# Side-chain requirements at a nanobody interface with glutaredoxin

The starting design is a 121-residue nanobody (VHH) that sits with all three of its binding loops, or CDRs, against one patch of a glutaredoxin from flowering plants (Mesangiospermae).

Target sequence: MSLAKAKEIVSGNPVAVFSKTYCPFCVSVKDLLSKLGATFKAVELDSEKDGSEIQAALAEWTGQRTVPNVFIGRKHIGGCDATTALHREGKLLPLLTEAGAIAKTSTA

Starting nanobody sequence: QVQLVESGGALVQPGGSLRLSCAASGFTGYIAYSRWYRQAPGKEREWVAGIILGSGTTQYEDSVKGRFTISRDDARNTVYLQMNSLKPEDTAVYYCAKTAFTEDYEEKEYWGQGTQVTVSS

Here is the predicted structure of the unmutated complex.
């Protein structure tokens, strides 16, 4: 079931971005996360065999049918506008850090 | 009010060439992705080629690689399919499809009416 797959991806990654390769808003969000040093899992729905089913499951689960569809620390953040707004408010980096998404100089 | 108009379909001999055009009008959003599909008699519609307009990346079905080229003219808001070395199995109605995004991030897909390509001696 595609909902179970979506939930597994969200729970298994500090940041999950459900994306499409041709979507400029998806590119913008991924670029922002990269500039902040975040590790994220991008799922390119247009490249997945079951991508349409995953997107439909996300819409039913979250109420959001659009891409990018962003989760941080297993919490639904929203799309490009929501993610960008958190960044402008200085809230995005703390959320990424709390989720364990920020790469650090290793002490391991 | 968005309209996609395909043109360029014709009867051509095997080995010949055609160029299909897909012109878009009435659009107020961002066209991100253009594709060509074809449907032969008695068969399901199949994807042929695509172009991601932001990156310029092109993609082709294996059976047309090296023979077909997708391209664009942004000034005319038009996408082309250059078809060379045509074969009888390329006979089909060819459809243009475009994916666009609204300012509310809604994904919309638009289709043309199709243009007939017939490859026969």
């Amino acid at each position: 079931m595609s909902l179970a797959k979506a939930k597994e991806i969200v729970s298994g990654n500090p940041v999950a971005v459900f994306s499409k390769t041709y979507c400029p808003f998806c590119v913008s969000v991924k670029d922002l996360l990269s500039k902040l040093g975040a590790t994220f899992k991008a799922v390119e729905l247009d490249s997945e065999k079951d991508g349409s089913e995953i997107q439909a499951a996300l819409a039913e689960w979250t109420g959001q049918r659009t891409v990018p569809n962003v989760f941080i620390g297993r919490k639904h953040i929203g799309g490009c506008d929501a993610t960008t707004a958190l960044h402008r408010e200085g809230k995005l980096l703390p959320l990424l850090t709390e989720a364990g998404a920020i790469a650090k100089t290793s002490t391991a | 009010q968005v309209q996609l108009v395909e043109s360029g379909g014709a009867l051509v001999q095997p080995g010949g060439s055609l160029r299909l055009s897909c012109a878009a009008s009435g659009f107020t959003g961002y066209i991100a992705y253009s594709r060509w599909y074809r449907q032969a008699p008695g068969k399901e519609r199949e994807w042929v080629a695509g172009i991601i307009l932001g990156s310029g990346t092109t993609q082709y079905e294996d059976s047309v690689k090296g023979r077909f080229t997708i391209s664009r003219d942004d000034a005319r808001n038009t996408v082309y399919l250059q078809m060379n070395s045509l074969k009888p199995e390329d006979t089909a109605v060819y459809y243009c499809a475009k994916t666009a995004f609204t300012e509310d991030y809604e994904e919309k897909e638009y289709w043309g009416q199709g243009t007939q390509v017939t490859v026969s001696s």

Residues are numbered sequentially along each chain, without an antibody numbering scheme. Target Y22 lies at the centre of the site, surrounded by binder Y33 from CDR1, I52 from CDR2, and T99, F101 and E107 from CDR3. Binder F101 also extends over target C23, P24 and F25, while binder E107 forms a hydrogen bond to target Y22 and a salt bridge with target K20. Binder Y30 rests on target P24, and binder Y105 lies against target F25, T66 and D81.

Every structure and outcome here is a computed prediction, with nothing measured in the laboratory. Each mutant carries one replacement in the binder and is compared with the parent, meaning the best design up to that point.

## CDR3 along target F25 and T66

With the replacement Y105->H, affinity for the target will probably stay put. The tyrosine lies against target F25, T66 and D81, whereas histidine keeps only the contact with F25. A smaller aromatic ring seems sufficient in this parent, which suggests that F25 is the partner that matters most here. The replacement is not carried forward.

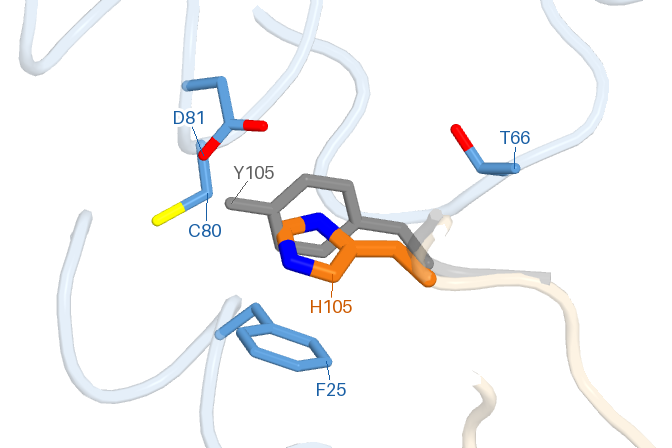
Binder Y105->H, with the old side chain in gray, the new one in orange, and target F25, T66, C80 and D81 in blue. Each close-up shows one of several predicted models, with close polar atoms joined by dashes; only those that persist from model to model count as bonds in the text.

F101->Y is a predicted loss for binding. Phenylalanine covers the target stretch from Y22 to F25, but once a hydroxyl is added the binder can no longer be placed with confidence. The tip of the ring may have little room, or the hydroxyl may be buried without a hydrogen-bonding partner.

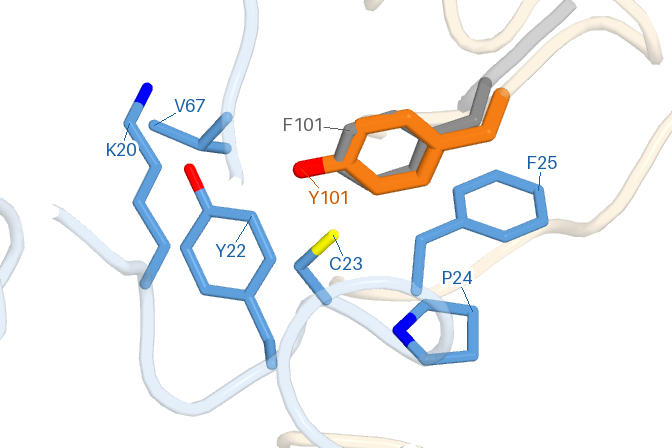
Binder F101->Y beside target K20, Y22, C23, P24, F25 and V67.

The Y105->L mutant is expected to be less able to bind the target. The parent's contacts with target F25, T66 and D81 give way to an uncertain arrangement. Since histidine is tolerated and leucine is not, the position appears to favor a flat ring over hydrophobicity alone.

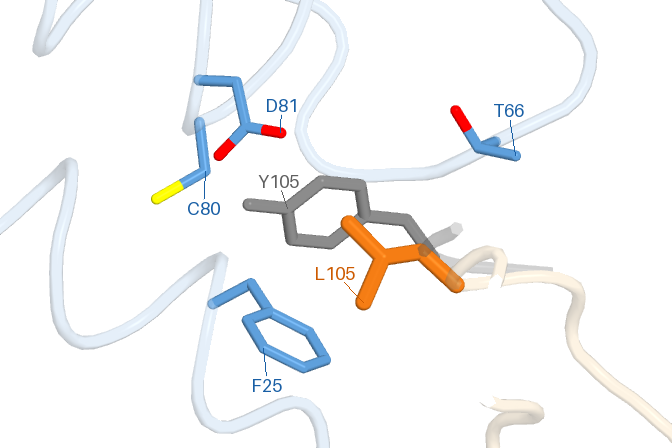
Binder Y105->L with target F25, T66, C80 and D81.

If the replacement is Y105->F, predicted affinity stays about the same. Phenylalanine meets target F25, T66 and D81 just as tyrosine does, so the hydroxyl seems to contribute little in this parent. The result fits a preference for a ring, and the parent keeps its tyrosine.

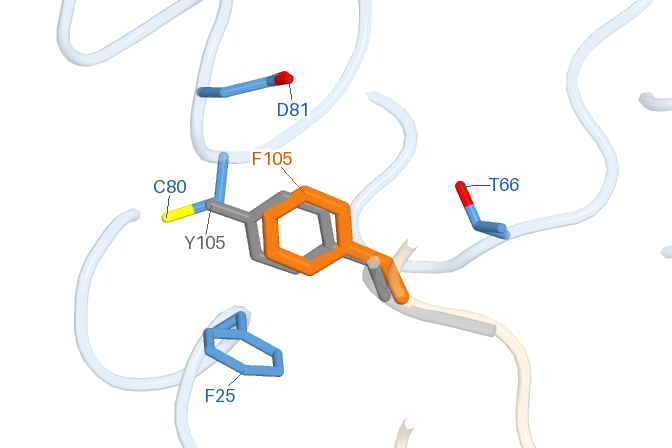
Binder Y105->F with target F25, T66, C80 and D81.

E106->G is computed to be a loss for binding. The glutamate only grazes target T66, yet the mutant has no reliable placement, so direct contacts do not explain the result. Glycine may make CDR3 too flexible to present the neighbouring side chains, or the negative charge may itself be useful.

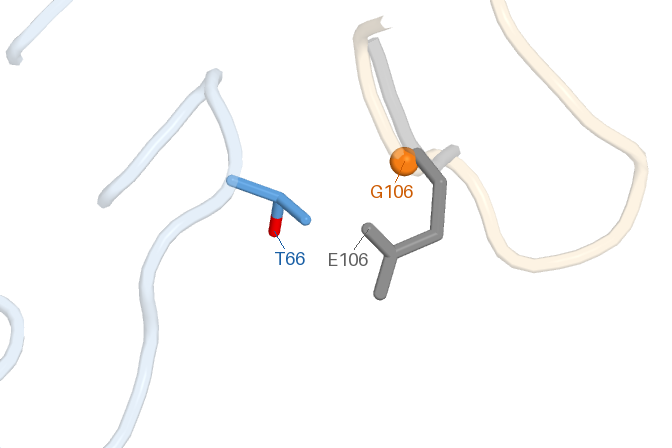
Binder E106->G near target T66.

The F101->L replacement is predicted to leave the nanobody less able to bind. The parent's ring spans target Y22, C23, P24 and F25, whereas leucine yields no well-defined complex. Although still hydrophobic, its shorter, branched side chain probably cannot cover the same surface.

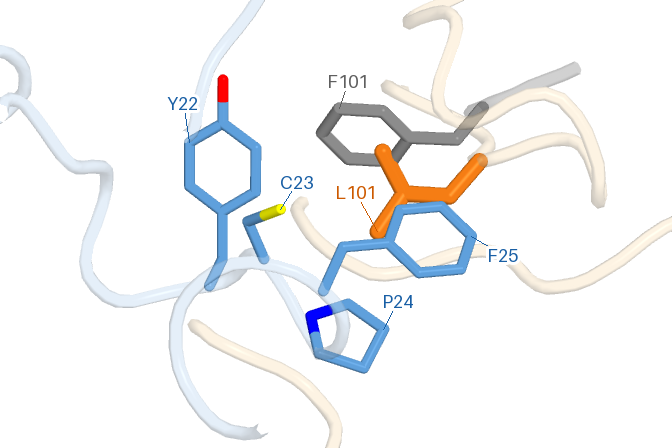
Binder F101->L beside target Y22, C23, P24 and F25.

With F101->S, affinity is expected to decrease. Serine removes the ring that lies over target Y22 through F25, and the binder's position becomes uncertain. A small polar group is presumably a poor match for this largely nonpolar stretch of aromatic, cysteine and proline side chains.

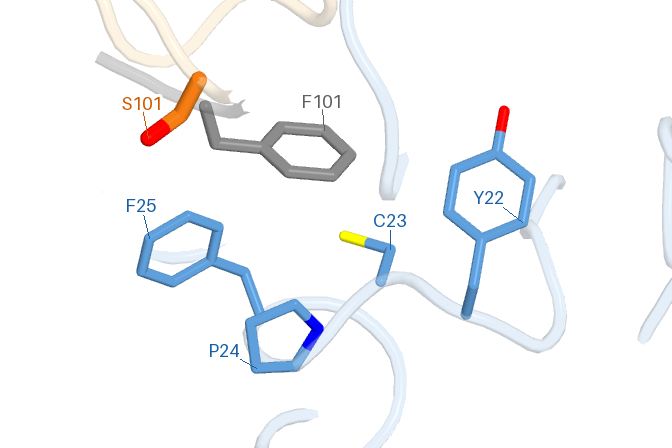
Binder F101->S laid onto the parent's pose, with target Y22, C23, P24 and F25.

## The residues surrounding target Y22

Y33->D is a modelled loss for binding. In the parent, this CDR1 tyrosine leans on target Y22, while with aspartate no dependable binding geometry emerges. The likely cost is both the loss of ring-to-ring packing and the arrival of a charge that prefers water to an aromatic neighbour.

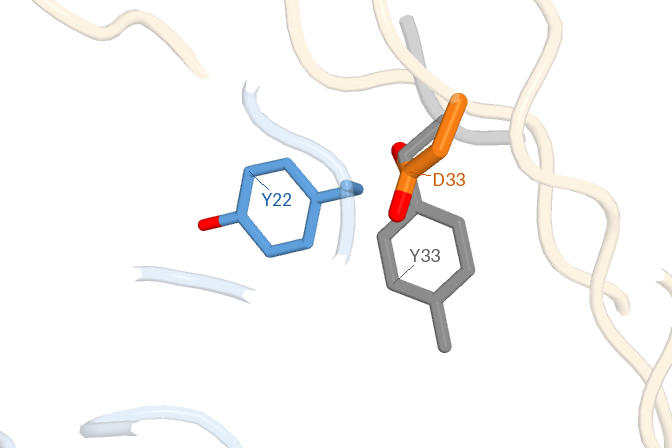
Binder Y33->D next to target Y22.

The E107->R mutant is predicted to be less capable of binding the target. Glutamate pairs with target K20 and both touches and hydrogen-bonds to target Y22, but the arginine mutant cannot be positioned reliably. Reversing the charge rules out the salt bridge and probably introduces repulsion from the lysine.

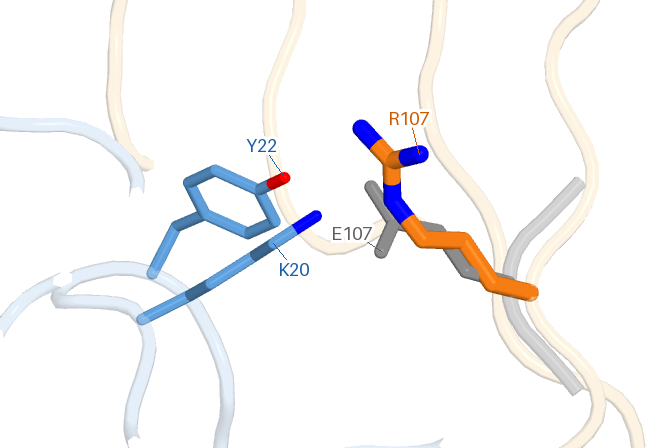
Binder E107->R superimposed on the parent's pose, with target K20 and Y22.

When the replacement is I52->Y, computed affinity falls. Isoleucine sits against target Y22 from CDR2, and tyrosine leaves the complex poorly defined. An extra ring might seem a natural partner for the target's own, but the space here may be too tight to admit one.

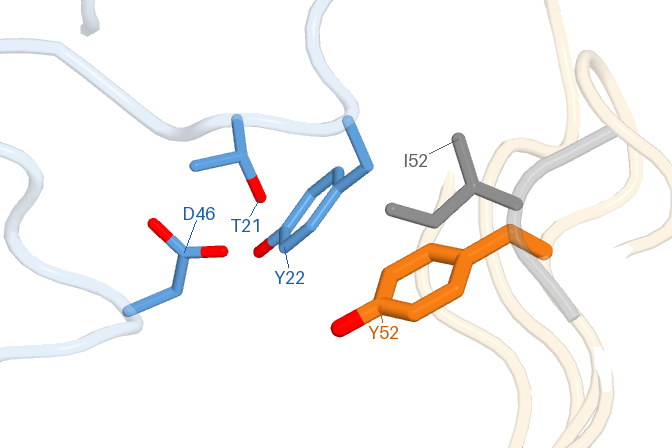
Binder I52->Y with target T21, Y22 and D46.

E107->L counts as a loss for predicted binding. Leucine can supply neither the salt bridge to target K20 nor the side-chain hydrogen bond to target Y22, and no trustworthy arrangement results. Because a neutral residue also does worse than glutamate, repulsion is unlikely to be the whole explanation for arginine. The carboxylate's own interactions appear to matter.

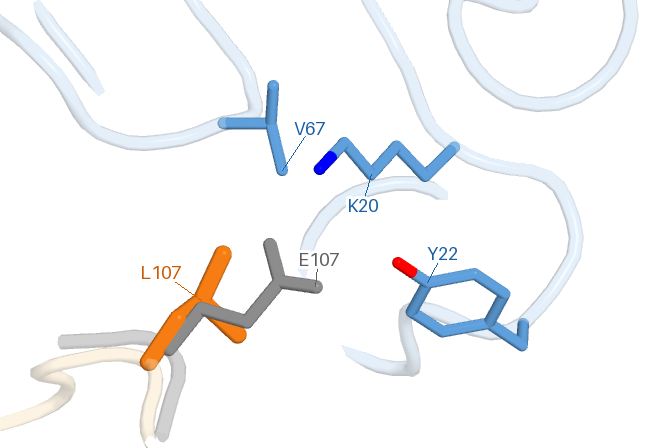
Binder E107->L laid onto the parent's pose, with target K20, Y22 and V67.

I52->M is expected to leave the binder with a weaker hold on the target. The isoleucine's contact with target Y22 is exchanged for an uncertain fit, even though methionine is nonpolar and similar in volume. Taken with the tyrosine mutant, this suggests that the position suits a compact, branched side chain better than a longer one.

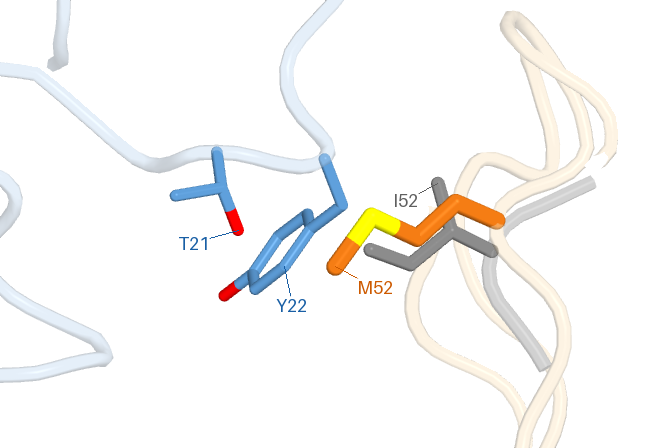
Binder I52->M beside target T21 and Y22.

With Y33->E, predicted affinity decreases. The ring that meets target Y22 is removed, and the mutant has no settled position on the target. Glutamate reaches farther than aspartate but also falls short of tyrosine, so the difficulty probably lies in the charge or the missing ring, which these mutants cannot separate.

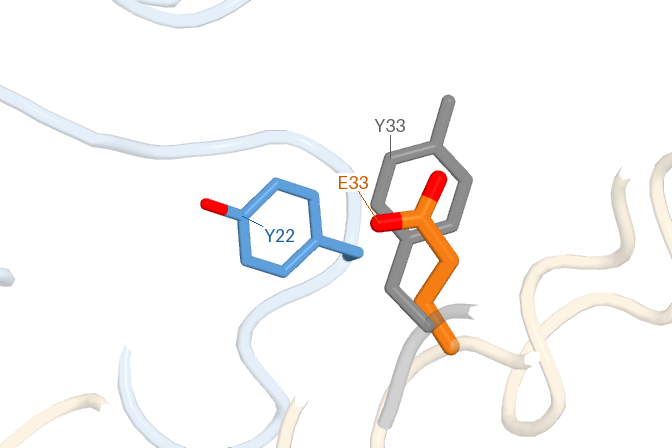
Binder Y33->E next to target Y22.

T99->L is a predicted gain for binding. Threonine and leucine both contact target Y22, so the partner is unchanged. A plausible reading is that the larger, wholly nonpolar leucine fills the space beside the ring more completely and avoids burying a hydroxyl. This mutant becomes the parent.

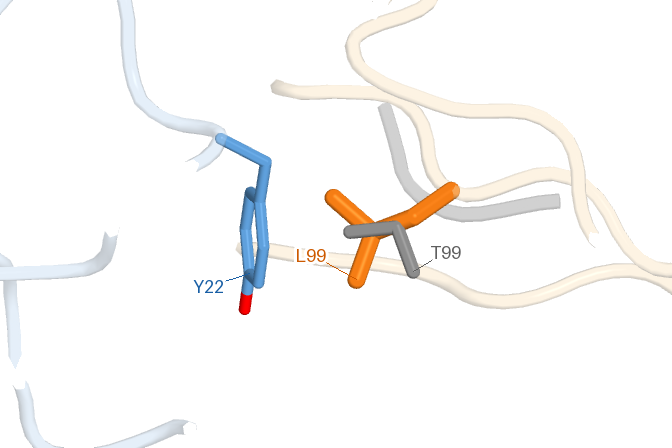
Binder T99->L next to target Y22.

## The margins of the site

The E106->D mutant is modelled as better able to bind the target. In the parent carrying L99, the glutamate lies against target R65 and forms a salt bridge with it. Aspartate keeps the salt bridge without the packing, and elsewhere binder F101 loses its contact with target P24.

The contacts alone therefore do not account for the gain. The shorter side chain may hold the charge pair with less loss of flexibility, and unlike glycine it preserves the negative charge without freeing the backbone. D106 is carried forward alongside L99.

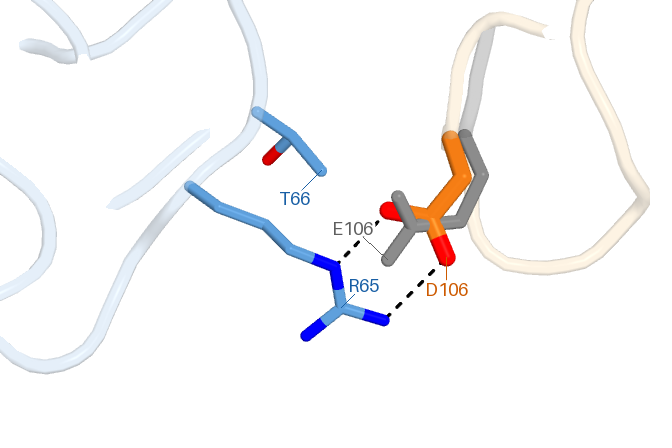
Binder E106->D with target R65 and T66.

With G54->F, affinity for the target is expected to increase. The CDR2 glycine makes no lasting contact with the target, whereas phenylalanine reaches target Y22, P24 and V27. The ring probably helps by enlarging the buried nonpolar surface, adding to the cover of Y22 and P24 and drawing V27 into the site. F54 joins L99 and D106 in the parent.

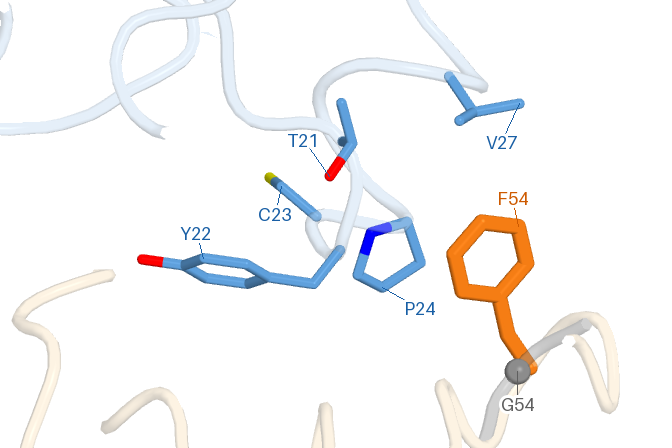
Binder G54->F with target T21, Y22, C23, P24 and V27.

D104->H is predicted to be binding-neutral. Aspartate and histidine each do no more than brush target T66. That such a change in charge and shape passes with little effect suggests a side chain facing mostly into solvent. The parent retains D104.

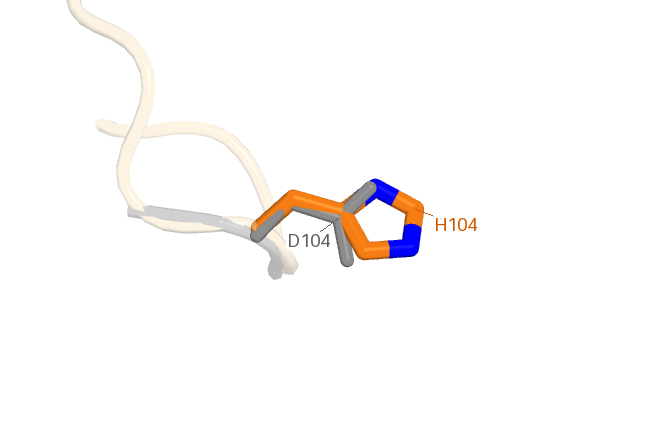
Binder D104->H, with no target residue close enough to be drawn.

## The CDR3 rings against target F25

The F101->V replacement is predicted to leave the nanobody far less able to bind. In the current parent, phenylalanine once more touches target P24 as well as Y22, C23 and F25, while valine gives no credible placement. Valine is probably much too short to span this stretch. Like the tyrosine, leucine and serine mutants, it points to a need for a broad ring with no polar tip.

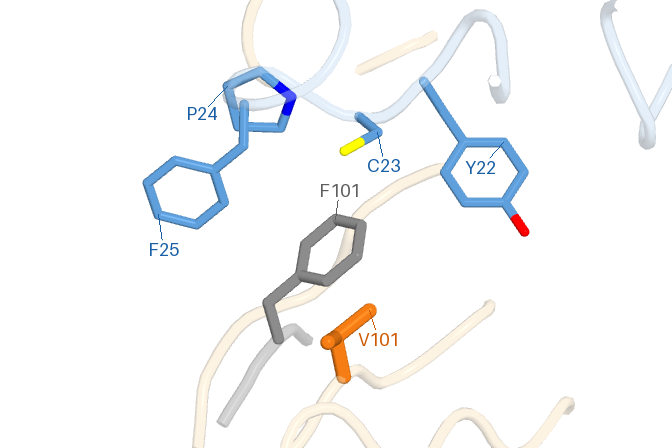
Binder F101->V beside target Y22, C23, P24 and F25.

When Y105->F is made in the current parent, computed affinity decreases. Both rings lie against target F25, T66 and D81, but the tyrosine now also forms a hydrogen bond to D81, which phenylalanine lacks. That bond is absent from the starting design, which may explain why the same replacement is neutral there. The value of a hydroxyl thus seems to depend on how the rest of the binder positions it, and Y105 stays.

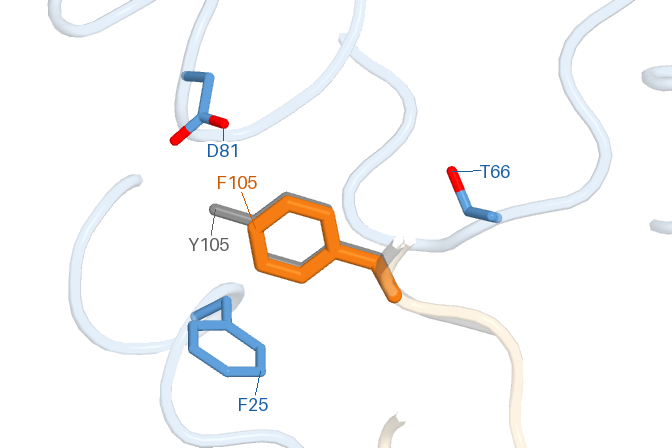
Binder Y105->F with target F25, T66 and D81.

## The interface as a whole

The best design of the series combines T99->L, E106->D and G54->F. Its predicted binding is far better than that of the starting design, although confidence in the modelled interface is only moderate.

Final nanobody sequence: QVQLVESGGALVQPGGSLRLSCAASGFTGYIAYSRWYRQAPGKEREWVAGIILFSGTTQYEDSVKGRFTISRDDARNTVYLQMNSLKPEDTAVYYCAKLAFTEDYDEKEYWGQGTQVTVSS

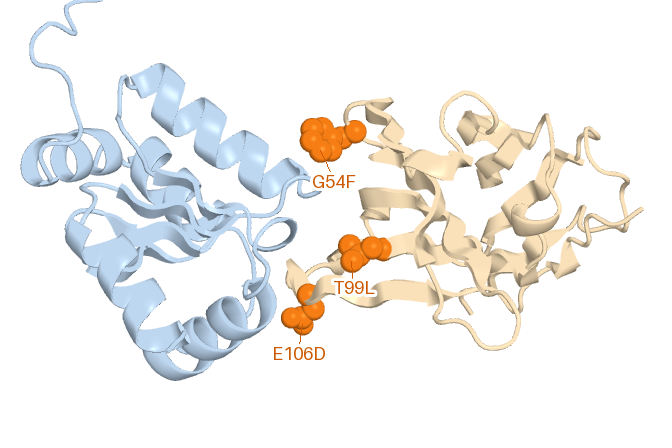
The whole final complex, with the target in pale blue, the binder in pale orange, and the side chains that differ from the start (F54, L99 and D106) as orange spheres.

The predictions favor a binder that encloses target Y22 and covers the adjoining nonpolar surface of C23, P24, F25 and V27. On the binder, this means phenylalanine at 101, tyrosine at 33, a compact isoleucine at 52, leucine in preference to threonine at 99, and phenylalanine in preference to glycine at 54. Binder Y30 also rests on target P24, but no mutant tests its importance.

Around this core, the predictions favor matched polar partners: binder E107 for target K20 and Y22, and the short acidic D106 for target R65. Binder position 105 is best served by an aromatic ring against target F25, and specifically by tyrosine where a hydrogen bond to target D81 can form. Position 104 appears more permissive, on the evidence of one replacement.

The changes to avoid in the binder, by the same predictions, are shrinking the side chain at 101 or adding a hydroxyl to its ring, placing an acid at 33, lengthening the side chain at 52, and exchanging the ring at 105 for leucine. The acids at 106 and 107 are also best kept, since glycine at the first and either leucine or arginine at the second all weaken predicted binding.